Substitutions in an antibody Fv modeled against a Neobacillus carboxymuconolactone decarboxylase family protein

The starting design is an antibody Fv that rests its heavy CDR-H3 and its light-chain loops against a largely helical surface of the target, a carboxymuconolactone decarboxylase family protein from Neobacillus (possibly a single domain of it). Every structure described here is a computed model, and every binding outcome is a prediction drawn from such models.

Target sequence: MQQKTTKDWRDTIKEYDPEMDEKLFNYIGHILARESEIPRKYKELLLVATSSAMRNLSSLESHAQGALNHGATKKEIYEAISLASLSAGVPAFIEGLKVLEQLK

Starting design: VH: EVQLVESGGGLVRPGRSLRLSCTVSGFTLSSYPMSWVRQAPGKGLEWISFIGITKKGGTKEYAASVKGRFTISRDDSKNIAYLQMNSLKTEDTAVYYCTRDLPYYIWGEYFPNLEVWGQGTTVTVSS VL: DIQMTQSPSSLSASVGDRVTITCRTSQDVSYFLAWYQQKPGKAPKLLIFDTSSLHTGVPSRFSGSGSGTVFTLTISSLQPEDFAAYYCQQNFSRRLTFGQGTRLEIK

Here is the predicted structure of the unmutated complex.
Amino acid sequence: MQQKTTKDWRDTIKEYDPEMDEKLFNYIGHILARESEIPRKYKELLLVATSSAMRNLSSLESHAQGALNHGATKKEIYEAISLASLSAGVPAFIEGLKVLEQLK
Amino acid sequence: EVQLVESGGGLVRPGRSLRLSCTVSGFTLSSYPMSWVRQAPGKGLEWISFIGITKKGGTKEYAASVKGRFTISRDDSKNIAYLQMNSLKTEDTAVYYCTRDLPYYIWGEYFPNLEVWGQGTTVTVSS
Amino acid sequence: DIQMTQSPSSLSASVGDRVTITCRTSQDVSYFLAWYQQKPGKAPKLLIFDTSSLHTGVPSRFSGSGSGTVFTLTISSLQPEDFAAYYCQQNFSRRLTFGQGTRLEIK
């Protein structure tokens, strides 16, 4: 049994505005992938914290994986999630822990 | 130990089909996007297909050289990825590798980096 | 598709040399470029991703730099185990492409 895939948001952008697709991915490269003052590991951990505060668990999972790819530990990811409690309350932190528990 | 083992290669006549399998061990397949890459004898690397994580939509992509003829799939419960190759041509002769890709995405879009490779299986297409 | 051209196509060098391999792309790929090493008869190995990020276990003598359309892989002090083929690969586009490869041979 195989689930149907949904149309990707990038496909929608490319259909209506292919120039925007190029600009958007260069923007991501410029902010996130470019070597800069904040090392990539910490950029990813910051995005874990902000994603947790926003209750965006999909984004949290993405950036937790990015952090792991750049040498972060699960303990560092836990700490990034815990910081969300100071800005968005304990429930944001508790929900973020569900993502951490499912990371490999 | 993380391992990927390709199987299903062999000698086949043009126009026929083969199904390659990539059996993984030491990790949970469902957590990773996967790719197939081929290398013709004495030639460089050619990426041919990608499949994303099923939970994240299972996006599939193909190189122009194989689109419409090849189909990538995955069976996460069995820890096997597949490449169905139809309408084989002599230029499809190559060693075929499967890869476990780094699981990284922004807003559901993948940026595949081919982290772990199998040892390859040889496909020879000749008459 | 995005064409990737490596230079040189082959190179002879001695142990201890500094080696630089260049990858040029047919369009801007931002920082979305990886480098792979392949020894004869073996599967490729990821060295560097996102232009300059070393993959786990890769020796620090390997480094990457560049952006946009021109990228370099540098080996600061060549070791005997570094004689191999090297490939760049972009993942800016969903249709990934590799460079044609650079063979690094012992002089």

Residues are numbered sequentially along each chain, not by an antibody scheme. In CDR-H3, heavy I106, W107, E109 and F111 cover a patch formed by target W9, R10, L24, F25 and I28, while heavy P103, Y104 and Y105 lie along target S62, Q65 and G66. Light S30, Y31 and F32 follow the target from N26 to R34. Salt bridges include those from heavy K56 to target E61, heavy E109 to target R10 and light D50 to target R40. Each step is made on the running best and compared with it.

Step 1. Carrying heavy K56G in CDR-H2 and heavy Y104F in CDR-H3, the binder is predicted to bind about as well as the starting design. Glycine gives up the salt bridge to target E61. Phenylalanine, lacking the hydroxyl, loses the hydrogen bond and packing with target E44 but stays against target G66. Neither polar contact appears essential, although the substitutions are not tested separately. The pair is not retained.

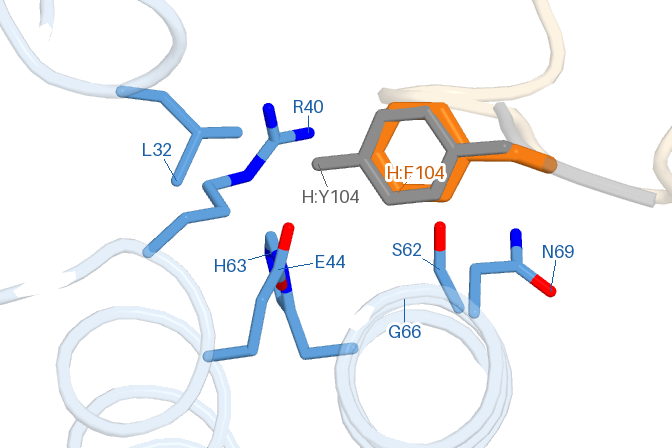
Heavy Y104F near target E44, S62 and G66, with the old side chain in gray, the new one in orange and target residues in blue. Each close-up shows one of several predicted models, with close polar atoms joined by dashes; only those that persist from model to model count as bonds in the text.

Step 2. Light S53Q, in CDR-L2, is called neutral for predicted binding. Serine hydrogen-bonds to target H70, and the longer glutamine keeps that bond while also packing against the histidine. Nearby, light S52 gains a hydrogen bond to target E35. The additions bring no evident advantage, suggesting that a small polar side chain suffices here. Serine stays.

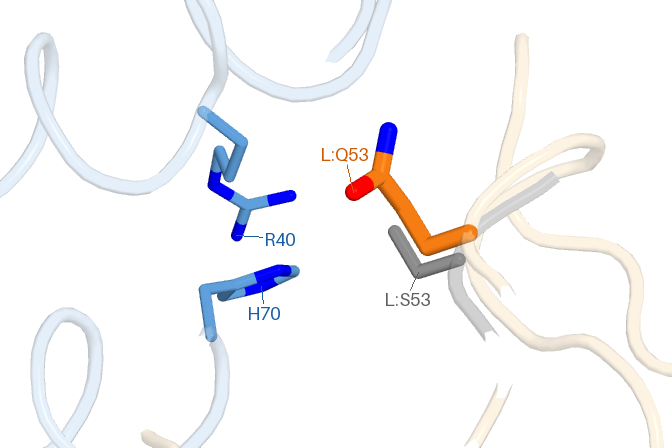
Light S53Q with target R40 and H70.

Step 3. Heavy I106M, in CDR-H3, neither helps nor hurts computed binding. Isoleucine packs against target I28, and the flexible methionine reaches both I28 and target L32. However, the neighboring heavy W107 loses contact with target L24, so hydrophobic packing may simply be redistributed. The running best is unchanged.

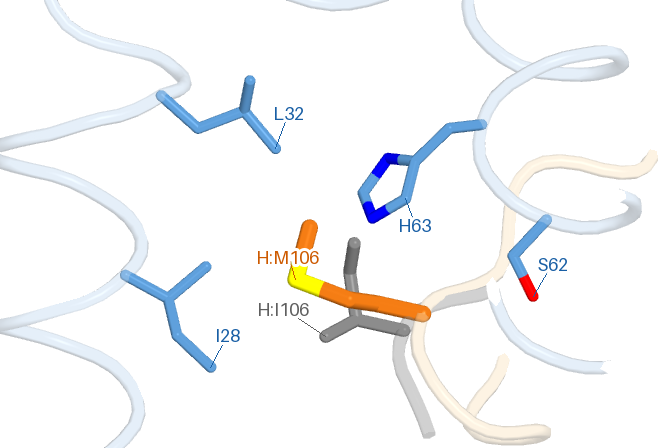
Heavy I106M among target I28, L32, S62 and H63.

Step 4. For heavy E109N in CDR-H3 together with light D50R in CDR-L2, predicted binding is far weaker than for the running best. The original acids form salt bridges with target R10 and R40, respectively. The variant cannot be placed reliably on the target, so its contacts are unknown. Both negative charges are gone, and an arginine facing target R40 could be repelled, but this step cannot apportion the loss. Both substitutions are discarded.

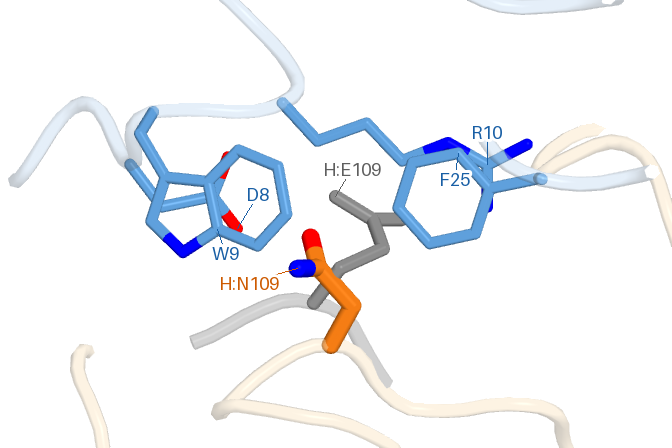
Heavy E109N with target D8, W9, R10 and F25.

Step 5. With light F32Y in CDR-L1, the binder is essentially unchanged in predicted binding. Phenylalanine lies against target G29, where the absence of a side chain lets a ring approach the helix closely. Tyrosine instead packs against target F25 and hydrogen-bonds to the backbone of target F25 and G29. The new bonds may only repay the cost of taking the hydroxyl out of water. Phenylalanine is kept.

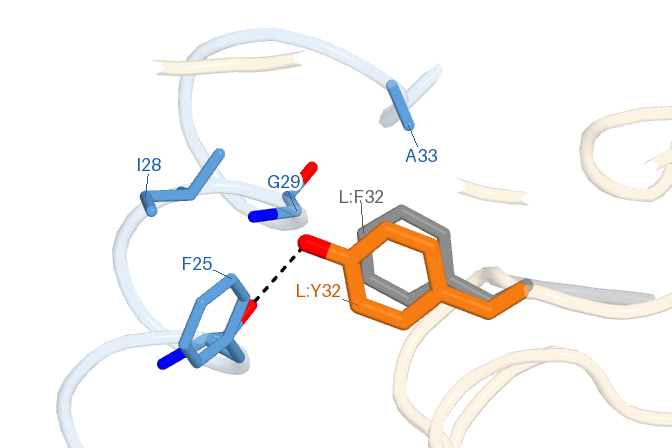
Light F32Y beside target F25, I28, G29 and A33.

Step 6. Heavy P103F, in CDR-H3, counts as neutral for modeled binding. Both residues pack against target Q65, and the variant adds a backbone hydrogen bond to target N69. Meanwhile heavy Y105 stops packing against target S62. The position seems to have room for a large ring without profiting from it, and proline remains.

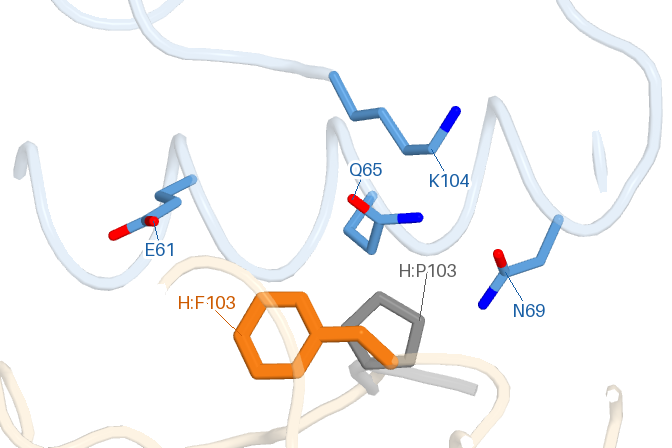
Heavy P103F near target E61, Q65, N69 and K104.

Step 7. Heavy K56H, in CDR-H2, is predicted to help binding. The lysine's salt bridge to target E61 gives way to only a glancing contact from histidine. E61 instead acquires a salt bridge from heavy K55 and a hydrogen bond from heavy Y105. Light S52 also bonds to target E35, and heavy Y104 loses its packing against target E44. The benefit may come from this rearrangement around E61. Removing the lysine may not be enough, since the glycine-containing pair in step 1 brings no gain. This design becomes the running best.

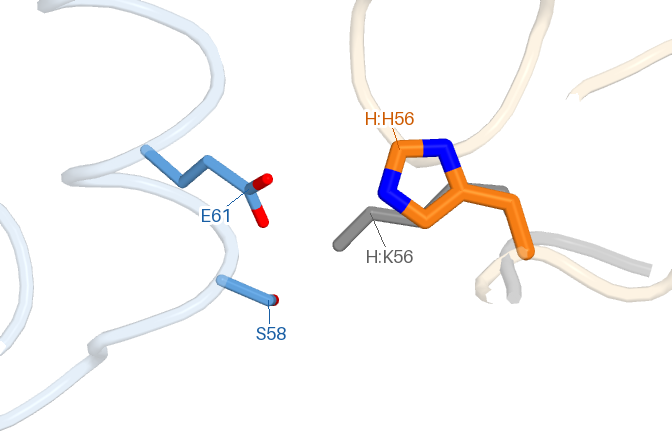
Heavy K56H with target S58 and E61.

Step 8. For heavy L102K, in CDR-H3, the prediction is binding on a par with the running best. Leucine and lysine alike only graze target N69, and the new charge finds no partner. Heavy Y104 trades a hydrogen bond to target R40 for packing against target E44, S62 and H63, while heavy Y105 loses its bond to target E61. These shifts appear to balance, and leucine is kept.

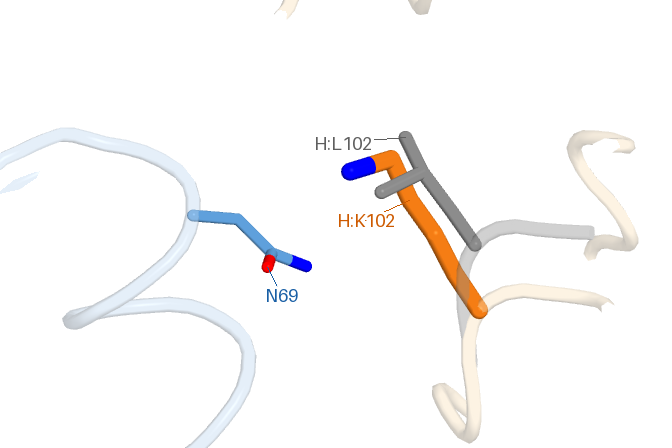
Heavy L102K next to target N69.

Step 9. Carrying heavy E109Y in CDR-H3, the binder is improved in predicted binding. Glutamate packs against target R10 and F25 and forms a salt bridge with R10, but it also sits close to the like-charged target D8. Tyrosine preserves the packing, extends it to target W9 and hydrogen-bonds to R10. Elsewhere, light F32 takes up contact with target I28 as heavy I106 releases it. A neutral ring plausibly suits this site because it can lie against aromatic and arginine side chains without being repelled by D8. The substitution joins heavy K56H in the running best.

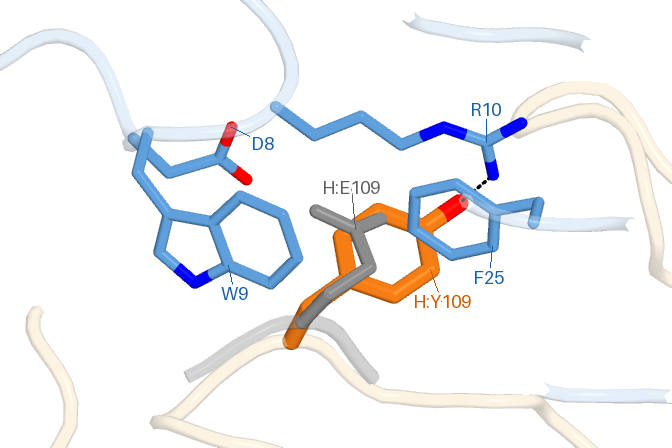
Heavy E109Y with target D8, W9, R10 and F25.

Step 10. Light S30Q in CDR-L1, combined with light F92Y in CDR-L3, is called a loss for predicted binding. Glutamine adds target F25 to the serine's contact with target N26. Tyrosine keeps the phenylalanine's packing on F25 and backbone bond to target R10, and adds a hydrogen bond to target D21. Despite these and other gains, heavy Y109 loses F25, heavy Y105 loses its backbone bond to target S62, and light Y31 leaves target R34. Crowding around F25 may displace more useful contacts, though neither substitution can be singled out. The pair is dropped.

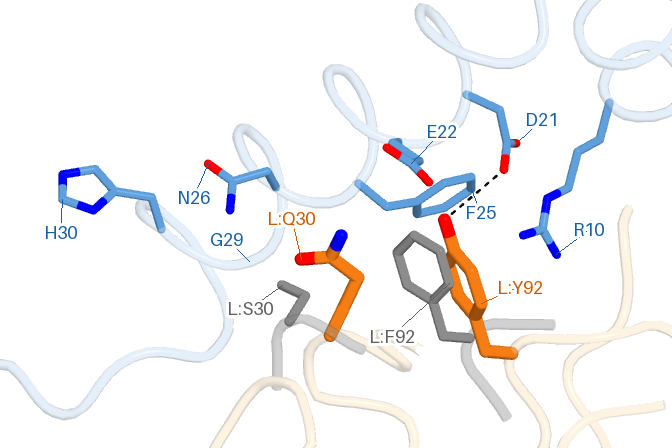
Light F92Y and light S30Q near target R10, D21, F25 and N26.

Step 11. Heavy D101S, in CDR-H3, is predicted to hurt binding. Neither aspartate nor serine makes a persistent contact with the target, so the contacts do not explain the result. An aspartate near the base of the loop could help hold its shape, but that is conjecture. Aspartate is retained.

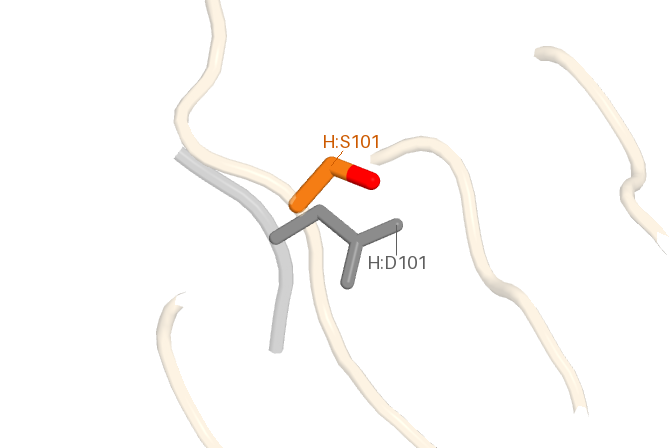
Heavy D101S, with no target residue close enough to be drawn.

Step 12. For heavy P112I in CDR-H3 together with light R95P in CDR-L3, computed binding is stronger than for the running best. Neither position makes steady contact with the target before or after. Elsewhere, heavy Y62 in the framework gains a hydrogen bond to target Q3, and light F32 gains packing against target A33. Heavy S31 loses target K104, and light R94 loses its salt bridge to target D8. Removing a proline from one loop and adding one to another alters backbone freedom, so an indirect effect on loop shape is plausible. Their separate contributions are unknown, and both are carried forward.

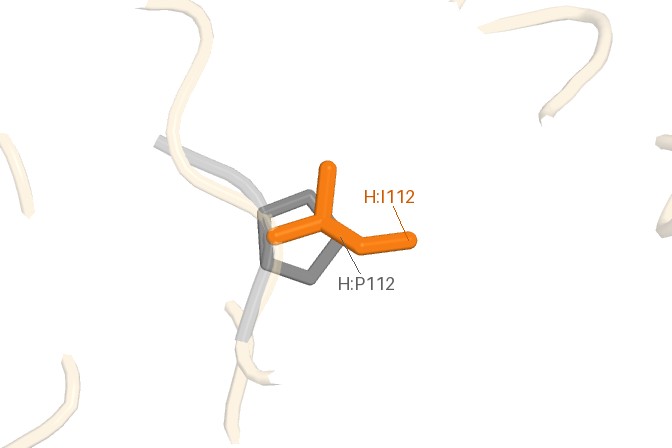
Heavy P112I, with no target residue near enough to appear.

Step 13. With light D50I in CDR-L2, the binder is impaired in predicted binding. Aspartate packs against target A33 and forms a salt bridge with target R40. Isoleucine packs against both and makes a backbone hydrogen bond with R40, but cannot complement its charge. Light F32 also loses target I28, and heavy Y62 its bond to target Q3. The acid probably matters here, which is consistent with the large decline in step 4, where it is also replaced. Aspartate stays.

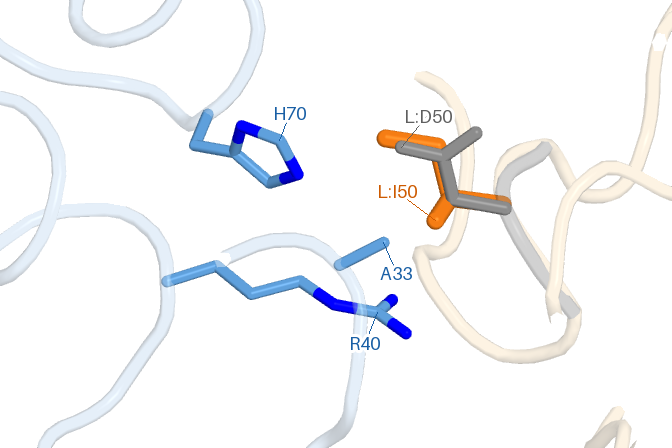
Light D50I with target A33, R40 and H70.

Step 14. Light S93E, in CDR-L3, is rated neutral for predicted binding. Serine only brushes target K14, whereas glutamate forms a salt bridge with it. At target Q3, packing from heavy K67 appears and the hydrogen bond from heavy Y62 disappears. A charge pair at the rim may be worth little because water competes for both partners. The substitution is not adopted.

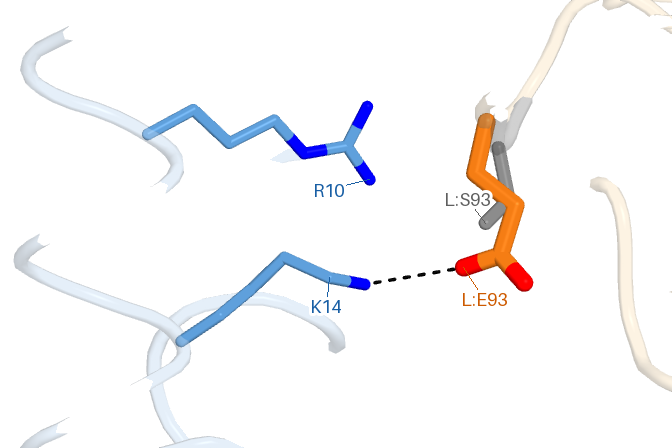
Light S93E near target R10 and K14.

Step 15. Heavy Y109F, in CDR-H3, makes no clear difference to modeled binding. Phenylalanine retains the packing against target W9, R10 and F25 but cannot hydrogen-bond to R10. Heavy Y62 also loses contact with target Q3. The result suggests that the gain in step 9 owes more to the ring, and perhaps to removing the acid, than to the hydroxyl. Tyrosine remains.

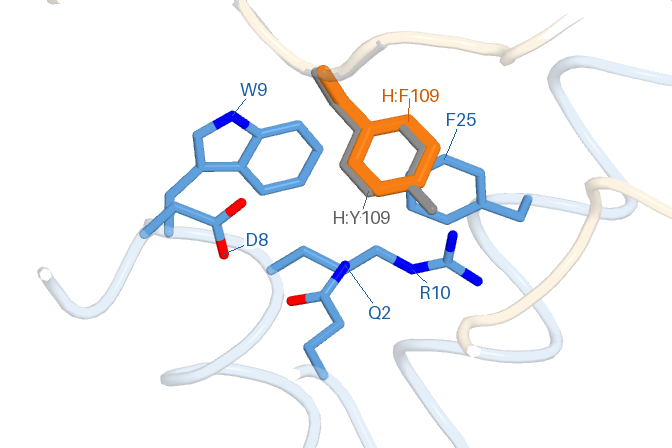
Heavy Y109F with target Q2, D8, W9, R10 and F25.

The best design overall is that of step 12, carrying heavy K56H, E109Y and P112I and light R95P. It is predicted to bind far better than the starting design, and its interface is modeled with confidence.

Final design: VH: EVQLVESGGGLVRPGRSLRLSCTVSGFTLSSYPMSWVRQAPGKGLEWISFIGITKHGGTKEYAASVKGRFTISRDDSKNIAYLQMNSLKTEDTAVYYCTRDLPYYIWGYYFINLEVWGQGTTVTVSS VL: DIQMTQSPSSLSASVGDRVTITCRTSQDVSYFLAWYQQKPGKAPKLLIFDTSSLHTGVPSRFSGSGSGTVFTLTISSLQPEDFAAYYCQQNFSRPLTFGQGTRLEIK

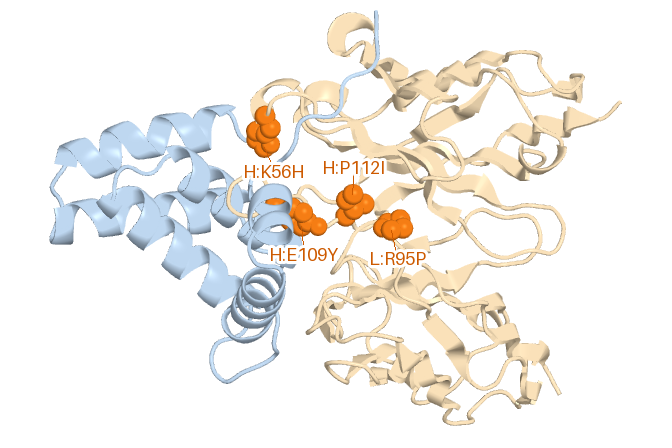
The whole final complex, with the target in pale blue, the binder in pale orange and side chains that differ from the start as orange spheres.

Against this target, the predictions favor aromatic coverage of the patch formed by target W9, R10, F25 and I28. Tyrosine or phenylalanine serves at heavy 109, alongside heavy W107, heavy F111 and light F92, which is not varied on its own. Light Y31 and F32 extend the aromatic surface over target G29 and A33. Among polar sites, the predictions favor aspartate at light 50 opposite target R40, and histidine at heavy 56, which in the final model joins heavy K55 and Y105 in engaging target E61. A small polar residue at light 53 suffices for target H70. Away from direct contact, they favor keeping heavy D101 and pairing heavy I112 with light P95.

The predictions disfavor an acid at heavy 109 beside target D8, loss of the acid facing target R40, and the combined enlargement of light 30 and 92 around target F25. Extra contacts from light 53, light 93, heavy 103 or heavy 106 bring no expected gain in binding.